Interviewer: A tryptophan on a strand marks this site on the molybdopterin synthase catalytic subunit of a Saprospiraceae bacterium.

The target reads: MESQIHLTDLPLDPSGIHQYLSTPASGGIVVFTGTVRDHNQDLRVIRLEFEAYEPMAIKEMERLAQVCSEQWPCHRIAIHHRLGILGVGEIPVVIGVSTAHRQEAFAACQFLIDALKVHVPIWKKEVFTDGSQWVSAHP

The starting minibinder, 75 residues long, reads: MESYFDLLLELAREKDSISEQEAVERVREFFRENGIEKADEVKIQAQFTPNGVRLILEEPDGKVFEQEAILPENQ

Predicted complex (target, then binder):
């Protein structure tokens, strides 16, 4: 299994990630793209801000890829997260998996996005038009 | 398998049993165990809060990272 783990202040490239995941042996590719929505509950979003201590965030993402590959026979795994300030419609995260068949690709991709939100130390701040803001950090 | 967030929540649960300096030592050891190259050069401060723990990490170049973990039931 190969993996591509990336934290960057630059825009993510879902098409390039999809190309990375393609192999001749892979009959299933699943890619999840998260996007910044224009609202949360009844509050209108101006922007999200993401911060991480990058060395530790990278190590945790690498660990998740390894755990994932122990549960499903993954060919390639991509975990990309953007840091800094993102506006509505921008992409904070892209996660993808390639496998021999689609069933494993769906299961593995779901596991990775769920586990990333629980275990990877990336802090999110949401800034709203009414001047309020929320900060999220979760196990 | 123990993640960094699992460690921070564990420290928060132990706030009445360990000091803030002991919490710093636990974080530094976790960094060493996970191969963080500058584990011994990062300045680490820990502060217990009513429902969690806050960390301040300062790299040798002066960059500062603030981190907070809040216990799930009391958030």
């Amino acid at each position: 299994m190969e993996s591509q783990i990336h934290l960057t202040d630059l825009p993510l490239d879902p098409s390039g990630i999809h190309q990375y995941l393609s192999t001749p042996a892979s009959g299933g590719i699943v890619v999840f793209t998260g996007t910044v929505r224009d609202h949360n509950q009844d509050l209108r979003v101006i922007r999200l801000e993401f911060e991480a201590y990058e060395p530790m965030a990278i190590k945790e993402m690498e660990r998740l890829a390894q755990v994932c590959s122990e549960q499903w026979p993954c060919h390639r795994i991509a975990i990309h997260h953007r840091l800094g300030i993102l506006g509505v419609g921008e992409i904070p995260v892209v996660i993808g998996v390639s496998t021999a068949h689609r069933q494993e690709a769906f299961a593995a991709c779901q596991f990775l996005i769920d586990a990333l939100k629980v275990h990877v130390p990336i802090w999110k701040k949401e800034v709203f038009t009414d001047g309020s803001q929320w900060v999220s950090a979760h196990p | 398998m123990e993640s960094y967030f699992d460690l921070l929540l564990e420290l928060a649960r132990e706030k009445d049993s360990i000091s803030e300096q002991e919490a710093v030592e636990r974080v530094r050891e976790f960094f060493r165990e996970n191969g963080i190259e500058k584990a011994d050069e990062v300045k680490i401060q820990a502060q217990f809060t009513p429902n969690g723990v806050r960390l301040i990490l300062e790299e040798p170049d002066g960059k500062v990272f603030e981190q907070e973990a809040i216990l799930p039931e009391n958030q």

How are substitutions in the binder judged?

Designer: Each round is compared with the reference, the best design so far. All structures and shifts in binding come from computation, with no measurement to confirm them.

Interviewer: Is p.Phe5Asp predicted to bind more strongly, more weakly or the same?

Designer: More weakly. Phe5, on the binder's first helix, lies against target His119, Val120, Pro121, Trp123, Ala137 and His138. With aspartate, no reliable complex emerges, perhaps because a negative charge is costly to bury there.

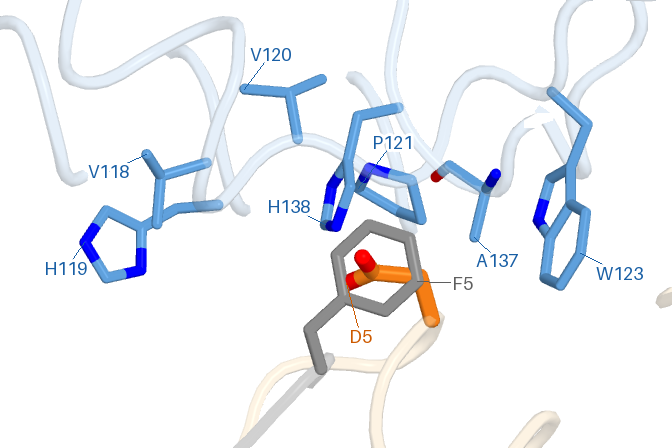
The p.Phe5Asp site, with the old side chain gray, the new one orange and target residues, including His119 and Pro121, blue. Only one of the repeated predictions is pictured each time, with dashes for its possible hydrogen bonds; the text counts only contacts that most of the models share.

Interviewer: Does p.Met1Ser improve predicted binding?

Designer: No, it's roughly neutral. The binder's first residue trades packing against target Arg63 and Val67 for a hydrogen bond to Arg63, apparently an even exchange. Methionine stays.

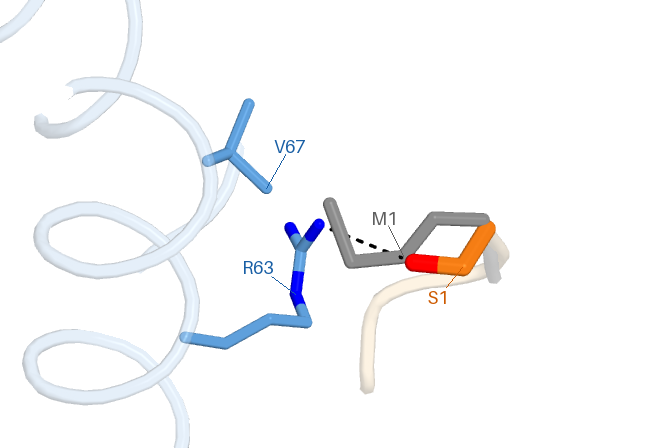
The p.Met1Ser site with target Arg63 and Val67.

Interviewer: Is p.Tyr4Leu expected to enhance or reduce affinity?

Designer: To reduce it. Binder Tyr4 touches target Met56, Glu60 and Pro121, and its backbone hydrogen-bonds to Glu60. The variant can't be placed confidently; leucine may be too small to span that surface.

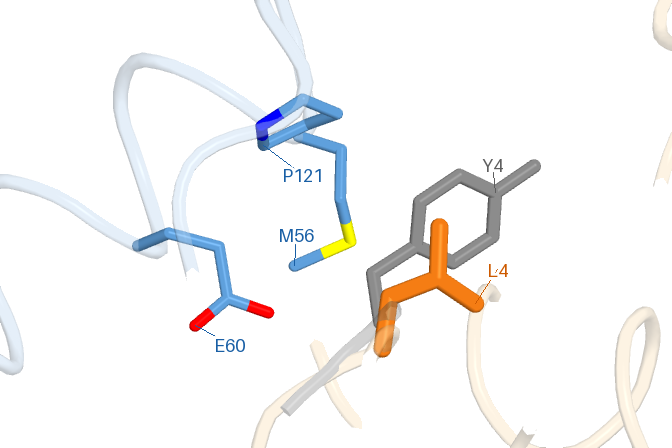
The p.Tyr4Leu site with target Met56, Glu60 and Pro121.

Interviewer: Where does p.Phe65Tyr rank in predicted binding?

Designer: Level with the reference, so it isn't kept. Either ring, on the binder's third strand, covers target Ala52 and Tyr53, and the hydroxyl gains no evident partner. Elsewhere, binder Met1 and Phe5 lose touch with target Val67 and His119, respectively.

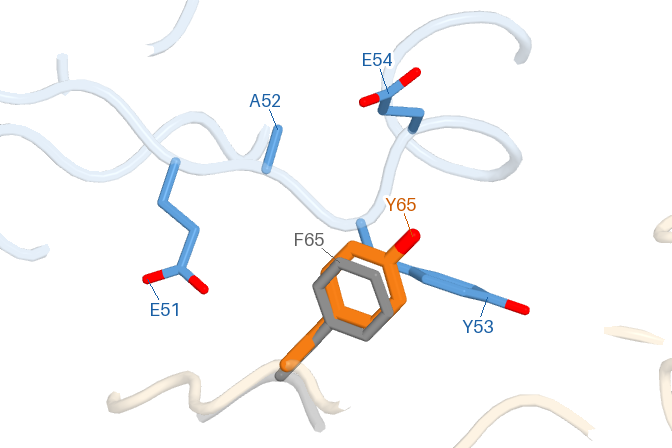
The p.Phe65Tyr site with target Ala52 and Tyr53.

Interviewer: Take p.Val42Ile, p.Glu59Ala and p.Phe65Lys together: stronger, weaker or unchanged?

Designer: Far weaker, by prediction. All three original residues meet target Tyr53, though Val42 only grazes it, and the variant has no dependable placement. Disturbing that ring's cover may be responsible, but no single substitution can be blamed.

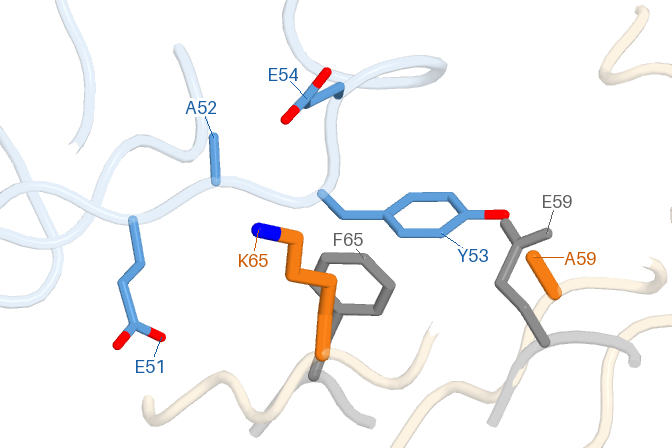
The p.Phe65Lys and p.Glu59Ala sites with target Ala52 and Tyr53.

Interviewer: Does p.Gln67Trp help?

Designer: No, it worsens computed binding. Binder Gln67 rests against target Trp123. A second tryptophan might seem a natural stacking partner, but no convincing complex forms, possibly for lack of room.

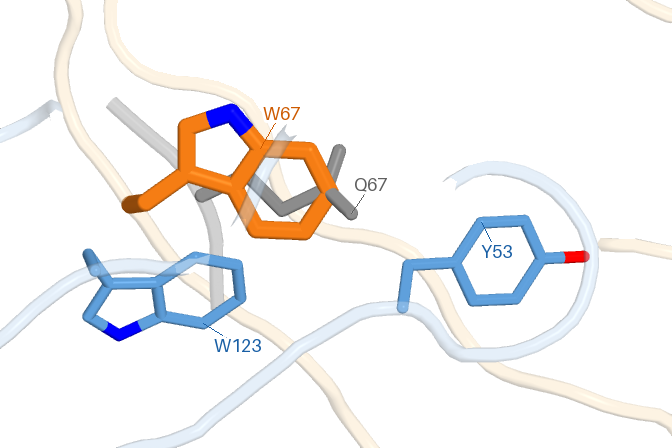
The p.Gln67Trp site with target Tyr53 and Trp123.

Interviewer: Should p.Phe5Lys raise or lower affinity?

Designer: It's expected to do neither, and isn't kept. Lysine gives up target Trp123 and His138 but retains the other packing and hydrogen-bonds to the backbone of target Val120 and Ala137, which may compensate. Binder Met1 also loses target Val67.

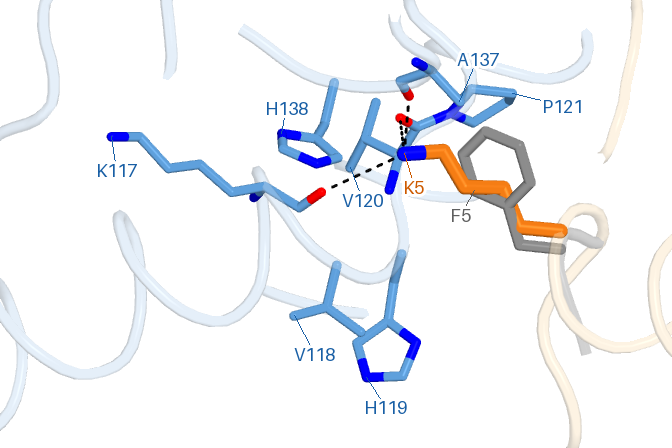
The p.Phe5Lys site with target Val120, Pro121 and Ala137.

Interviewer: How does the combination of p.Asp6Glu, p.Glu59Asn and p.Phe65Met rank?

Designer: Below the reference in predicted binding. Binder Asp6 only brushes target His119, while binder Glu59 and Phe65 lean on target Tyr53. The variant's placement is uncertain, so its contacts can't explain the loss.

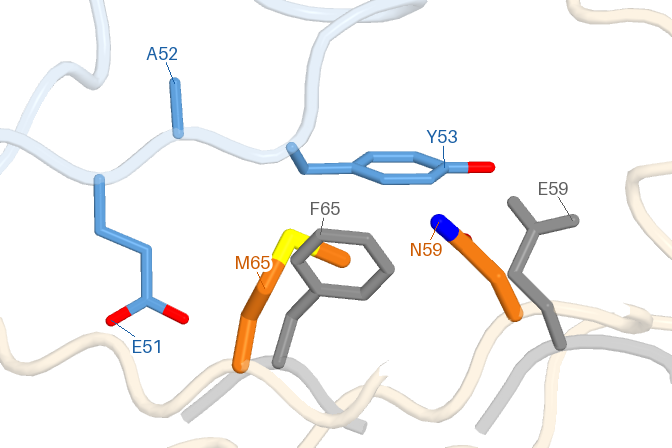
The p.Phe65Met and p.Glu59Asn sites with target Glu51, Ala52 and Tyr53.

Interviewer: Stronger, weaker or no change for p.Met1Ser, p.Phe5Lys and p.Phe31Leu?

Designer: No predicted change, so the reference stands. Binder Ser1 has no lasting contact, Lys5 hydrogen-bonds to the backbone of target Lys117 and Val120, and Leu31 preserves packing on target Tyr53 and Met56. Binder Lys63 gains a salt bridge to target Glu54, so gains and losses may cancel.

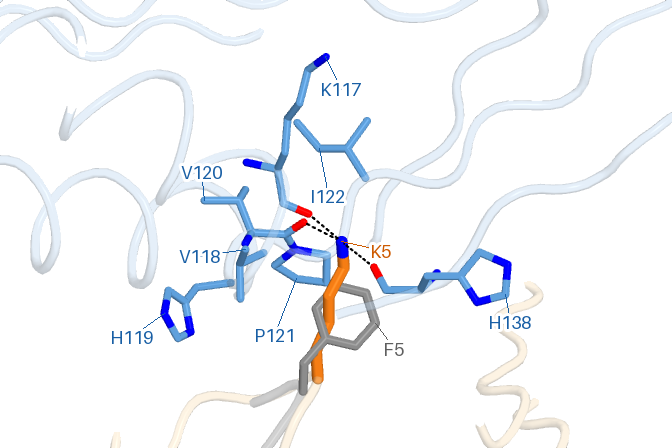
The p.Phe5Lys site with target Lys117 and Val120.

Interviewer: Is binding improved by p.Glu66Ala?

Designer: No, it's predicted to be worse. Binder Glu66 hardly reaches target Glu51, yet alanine leaves the complex poorly defined. So marginal a contact doesn't explain the result.

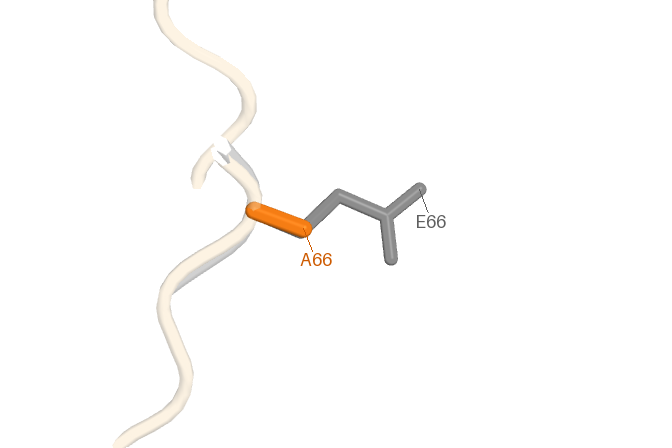
The p.Glu66Ala site, with no target residue near enough to draw.

Interviewer: Would p.Tyr4Ser, p.Phe30Asn and p.Gln67Ser enhance or reduce affinity?

Designer: They're expected to reduce it greatly. Binder Tyr4 and Phe30 both cover target Met56, and binder Gln67 meets target Trp123. No trustworthy arrangement remains, plausibly because three smaller, polar side chains remove too much packing surface.

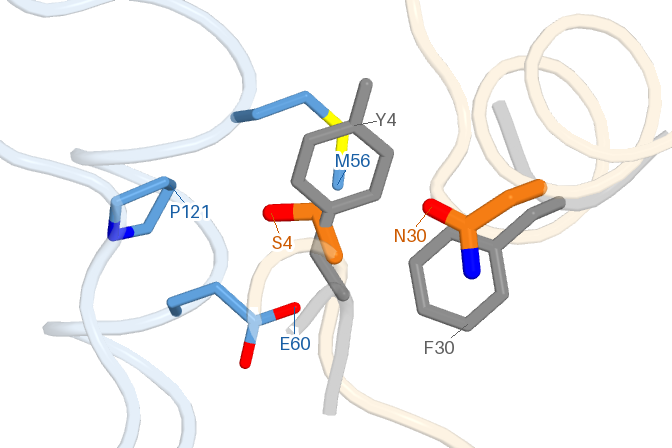
The p.Tyr4Ser and p.Phe30Asn sites with target Met56, Glu60 and Pro121.

Interviewer: Where do p.Tyr4Phe, p.Phe5Tyr and p.Glu59Arg place the design?

Designer: Far below the reference in modelled binding. The original rings share target Pro121, and binder Glu59 touches target Tyr53. One hydroxyl goes, another arrives and a charge reverses; without a reliable structure or separate variants, the cause stays open.

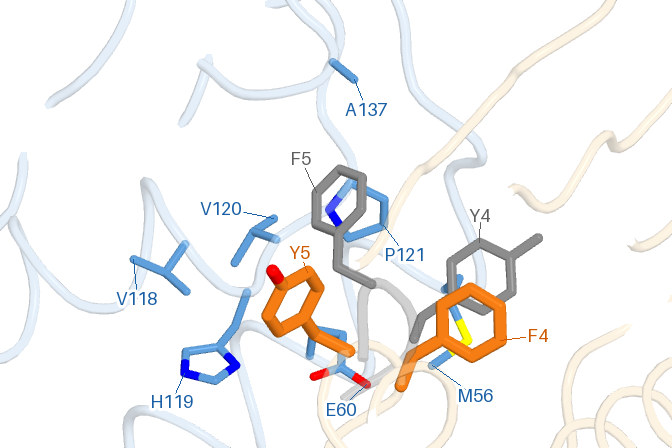
The p.Phe5Tyr and p.Tyr4Phe sites with target Met56, His119 and Pro121.

Interviewer: How would you class p.Asp6Tyr: stronger, weaker or unchanged?

Designer: Unchanged in the predictions, and not adopted. Where aspartate scarcely met target His119, tyrosine packs against both it and Val118. However, binder Phe5 loses that histidine and binder Met1 loses target Val67, perhaps offsetting the gain.

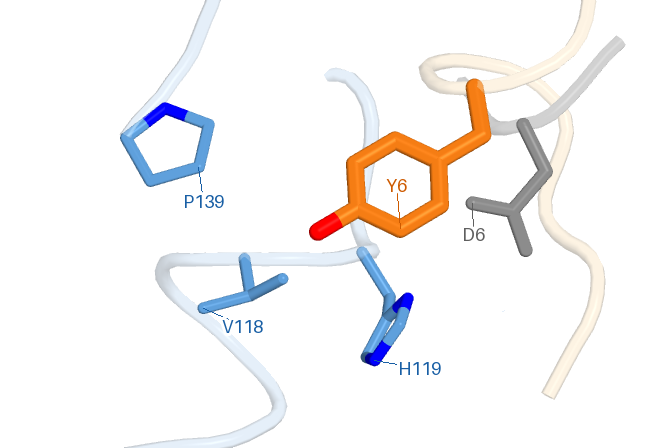
The p.Asp6Tyr site with target Val118 and His119.

Interviewer: Does p.Phe5Asn improve binding?

Designer: Yes, by a large predicted margin, and it becomes the reference. Asparagine keeps packing only against target His119 and Pro121, but hydrogen-bonds to the backbone of target Val118 and Val120. Binder Met1 loses target Val67. A short, neutral amide seems to suit this stretch of backbone. Aspartate is similar in size but can't donate such bonds, while lysine can but may pay for its charge and flexibility.

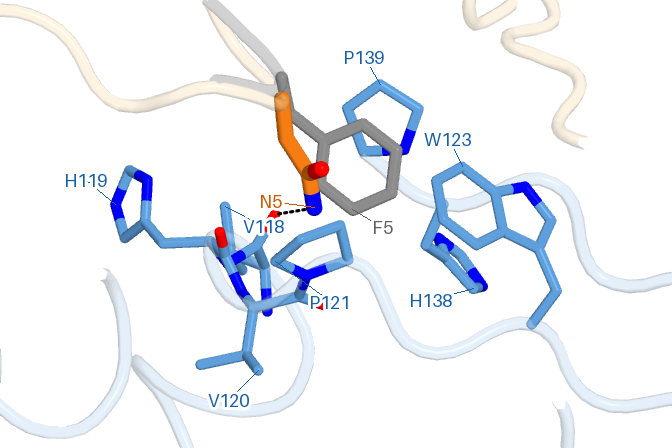
The p.Phe5Asn site with target Val118, His119, Val120 and Pro121.

Interviewer: With Asn5 in place, are p.Tyr4His, p.Val42Phe and p.Leu57Ile enhancing or reducing?

Designer: They're expected to reduce affinity sharply. Binder Tyr4 bridges target Met56 and Pro121, while binder Leu57 and, marginally, Val42 border target Tyr53. The variant finds no clear fit. A smaller bridge or crowding around Tyr53 could each contribute.

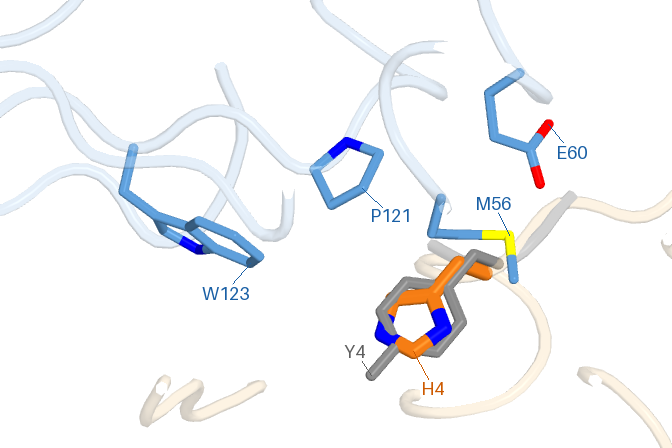
The p.Tyr4His site with target Met56, Glu60 and Pro121.

Interviewer: How does p.Glu73Lys rank?

Designer: Level with the reference in computed binding, so glutamate stays. Neither side chain on this binder loop holds a contact with the target, which probably explains why the charge reversal is tolerated.

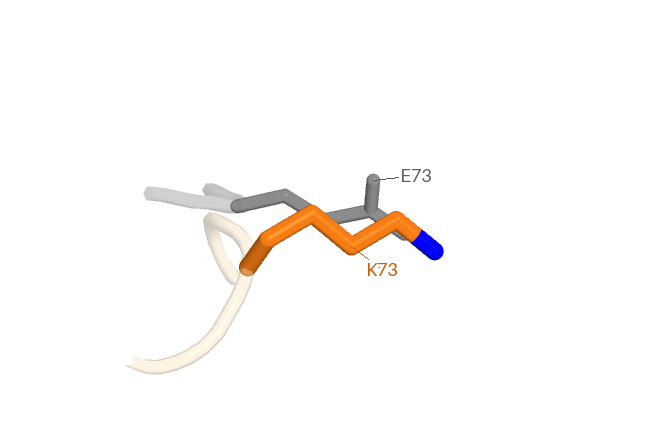
The p.Glu73Lys site, with no target residue within drawing range.

Interviewer: Do p.Ile36Val, p.Phe65Met and p.Ala69Leu give a stronger, weaker or similar binder?

Designer: A much weaker one, as modelled. Binder Val36 keeps target Met56 but loses Pro55. Binder Met65 adds target Glu51 to its Ala52 and Tyr53 contacts, and Leu69, like alanine, only skims target Ala137. The lost proline contact may matter, but these modest shifts don't readily explain so large a drop.

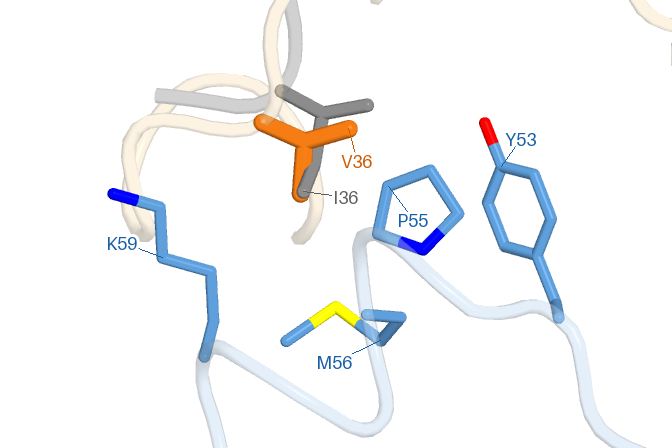
The p.Ile36Val site with target Pro55 and Met56.

Interviewer: Do p.Ser3Pro, p.Glu66Arg and p.Glu68Tyr improve binding?

Designer: No, predicted binding is far worse. Binder Arg66 gains a salt bridge to target Glu51, and Tyr68 adds packing on target Trp123 while keeping its backbone hydrogen bond. But binder Pro3 loses serine's hydrogen bond to target His119, and binder Phe65 slips off target Ala52. Those losses, or proline's rigidity, may outweigh the new contacts.

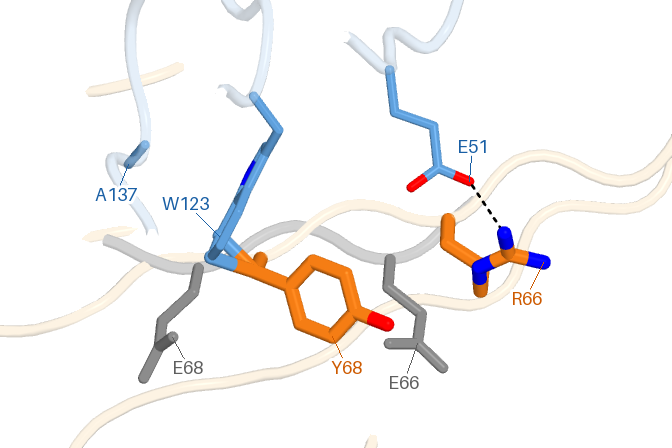
The p.Glu68Tyr and p.Glu66Arg sites with target Glu51 and Trp123.

Interviewer: Should p.Asp6Glu, p.Phe65Ile and p.Gln67Glu enhance or reduce affinity?

Designer: They're expected to enhance it, and all three are kept. The longer binder Glu6 settles against target His119, Ile65 covers target Glu51 as well as Ala52 and Tyr53, and Glu67 adds a hydrogen bond to its packing on target Trp123.

Binder Ile36 and Val42 now press on target Tyr53, and binder Lys63 hydrogen-bonds to the backbone of target Ala52, although binder Glu68 loses its backbone bond to Trp123. Isoleucine suits strands, and glutamate can accept a bond from tryptophan, so the strand may sit better. The credit belongs to the set.

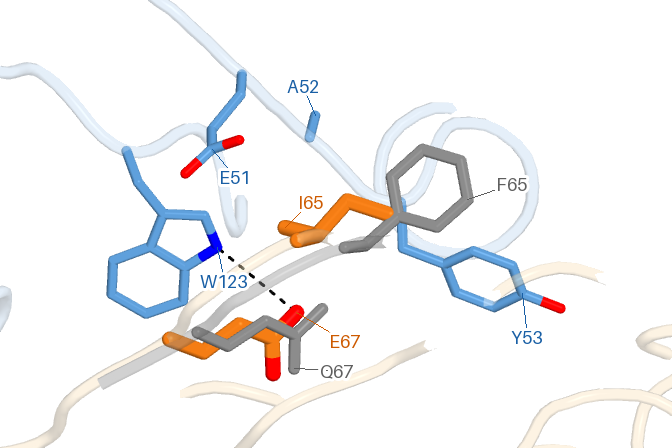
The p.Phe65Ile and p.Gln67Glu sites with target Glu51, Ala52, Tyr53 and Trp123.

Interviewer: Which design comes out best overall?

Designer: The one carrying p.Phe5Asn, p.Asp6Glu, p.Phe65Ile and p.Gln67Glu. It's predicted to bind far better than the start, with a confidently modelled interface.

Its sequence is: MESYNELLLELAREKDSISEQEAVERVREFFRENGIEKADEVKIQAQFTPNGVRLILEEPDGKVIEEEAILPENQ

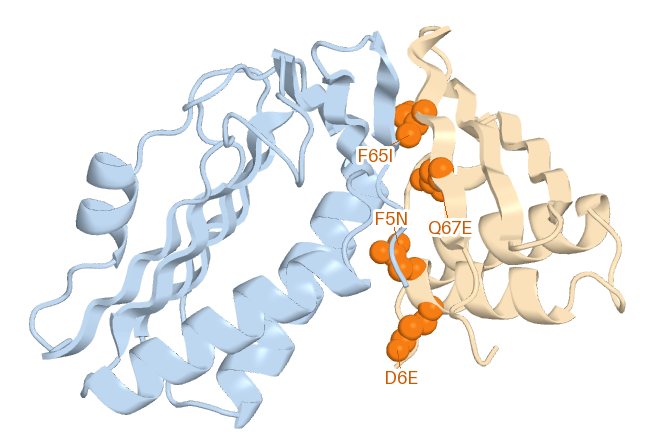
The whole final complex, with the target pale blue, the binder pale orange and side chains that differ from the start as orange spheres.

Interviewer: What does this target want from a binder?

Designer: The predictions most clearly favor a small, neutral hydrogen-bond donor at binder position 5, where the final asparagine retains its bond to the backbone of target Val118. Beside it, they favor tyrosine at position 4, spanning target Met56, Glu60 and Pro121, with binder Ser3 and Glu6 meeting target His119.

They also favor largely hydrophobic cover over target Tyr53 and Met56, supplied by binder Phe30, Phe31, Ile36, Val42, Leu57 and Ile65 and edged by Asn34 and Glu59, though that evidence comes mostly from combined substitutions. Target Trp123 appears to prefer a medium-sized polar partner at binder position 67.

The substitutions to avoid, each predicted to weaken binding on its own, are leucine at binder position 4, aspartate at 5, alanine at 66 and tryptophan at 67.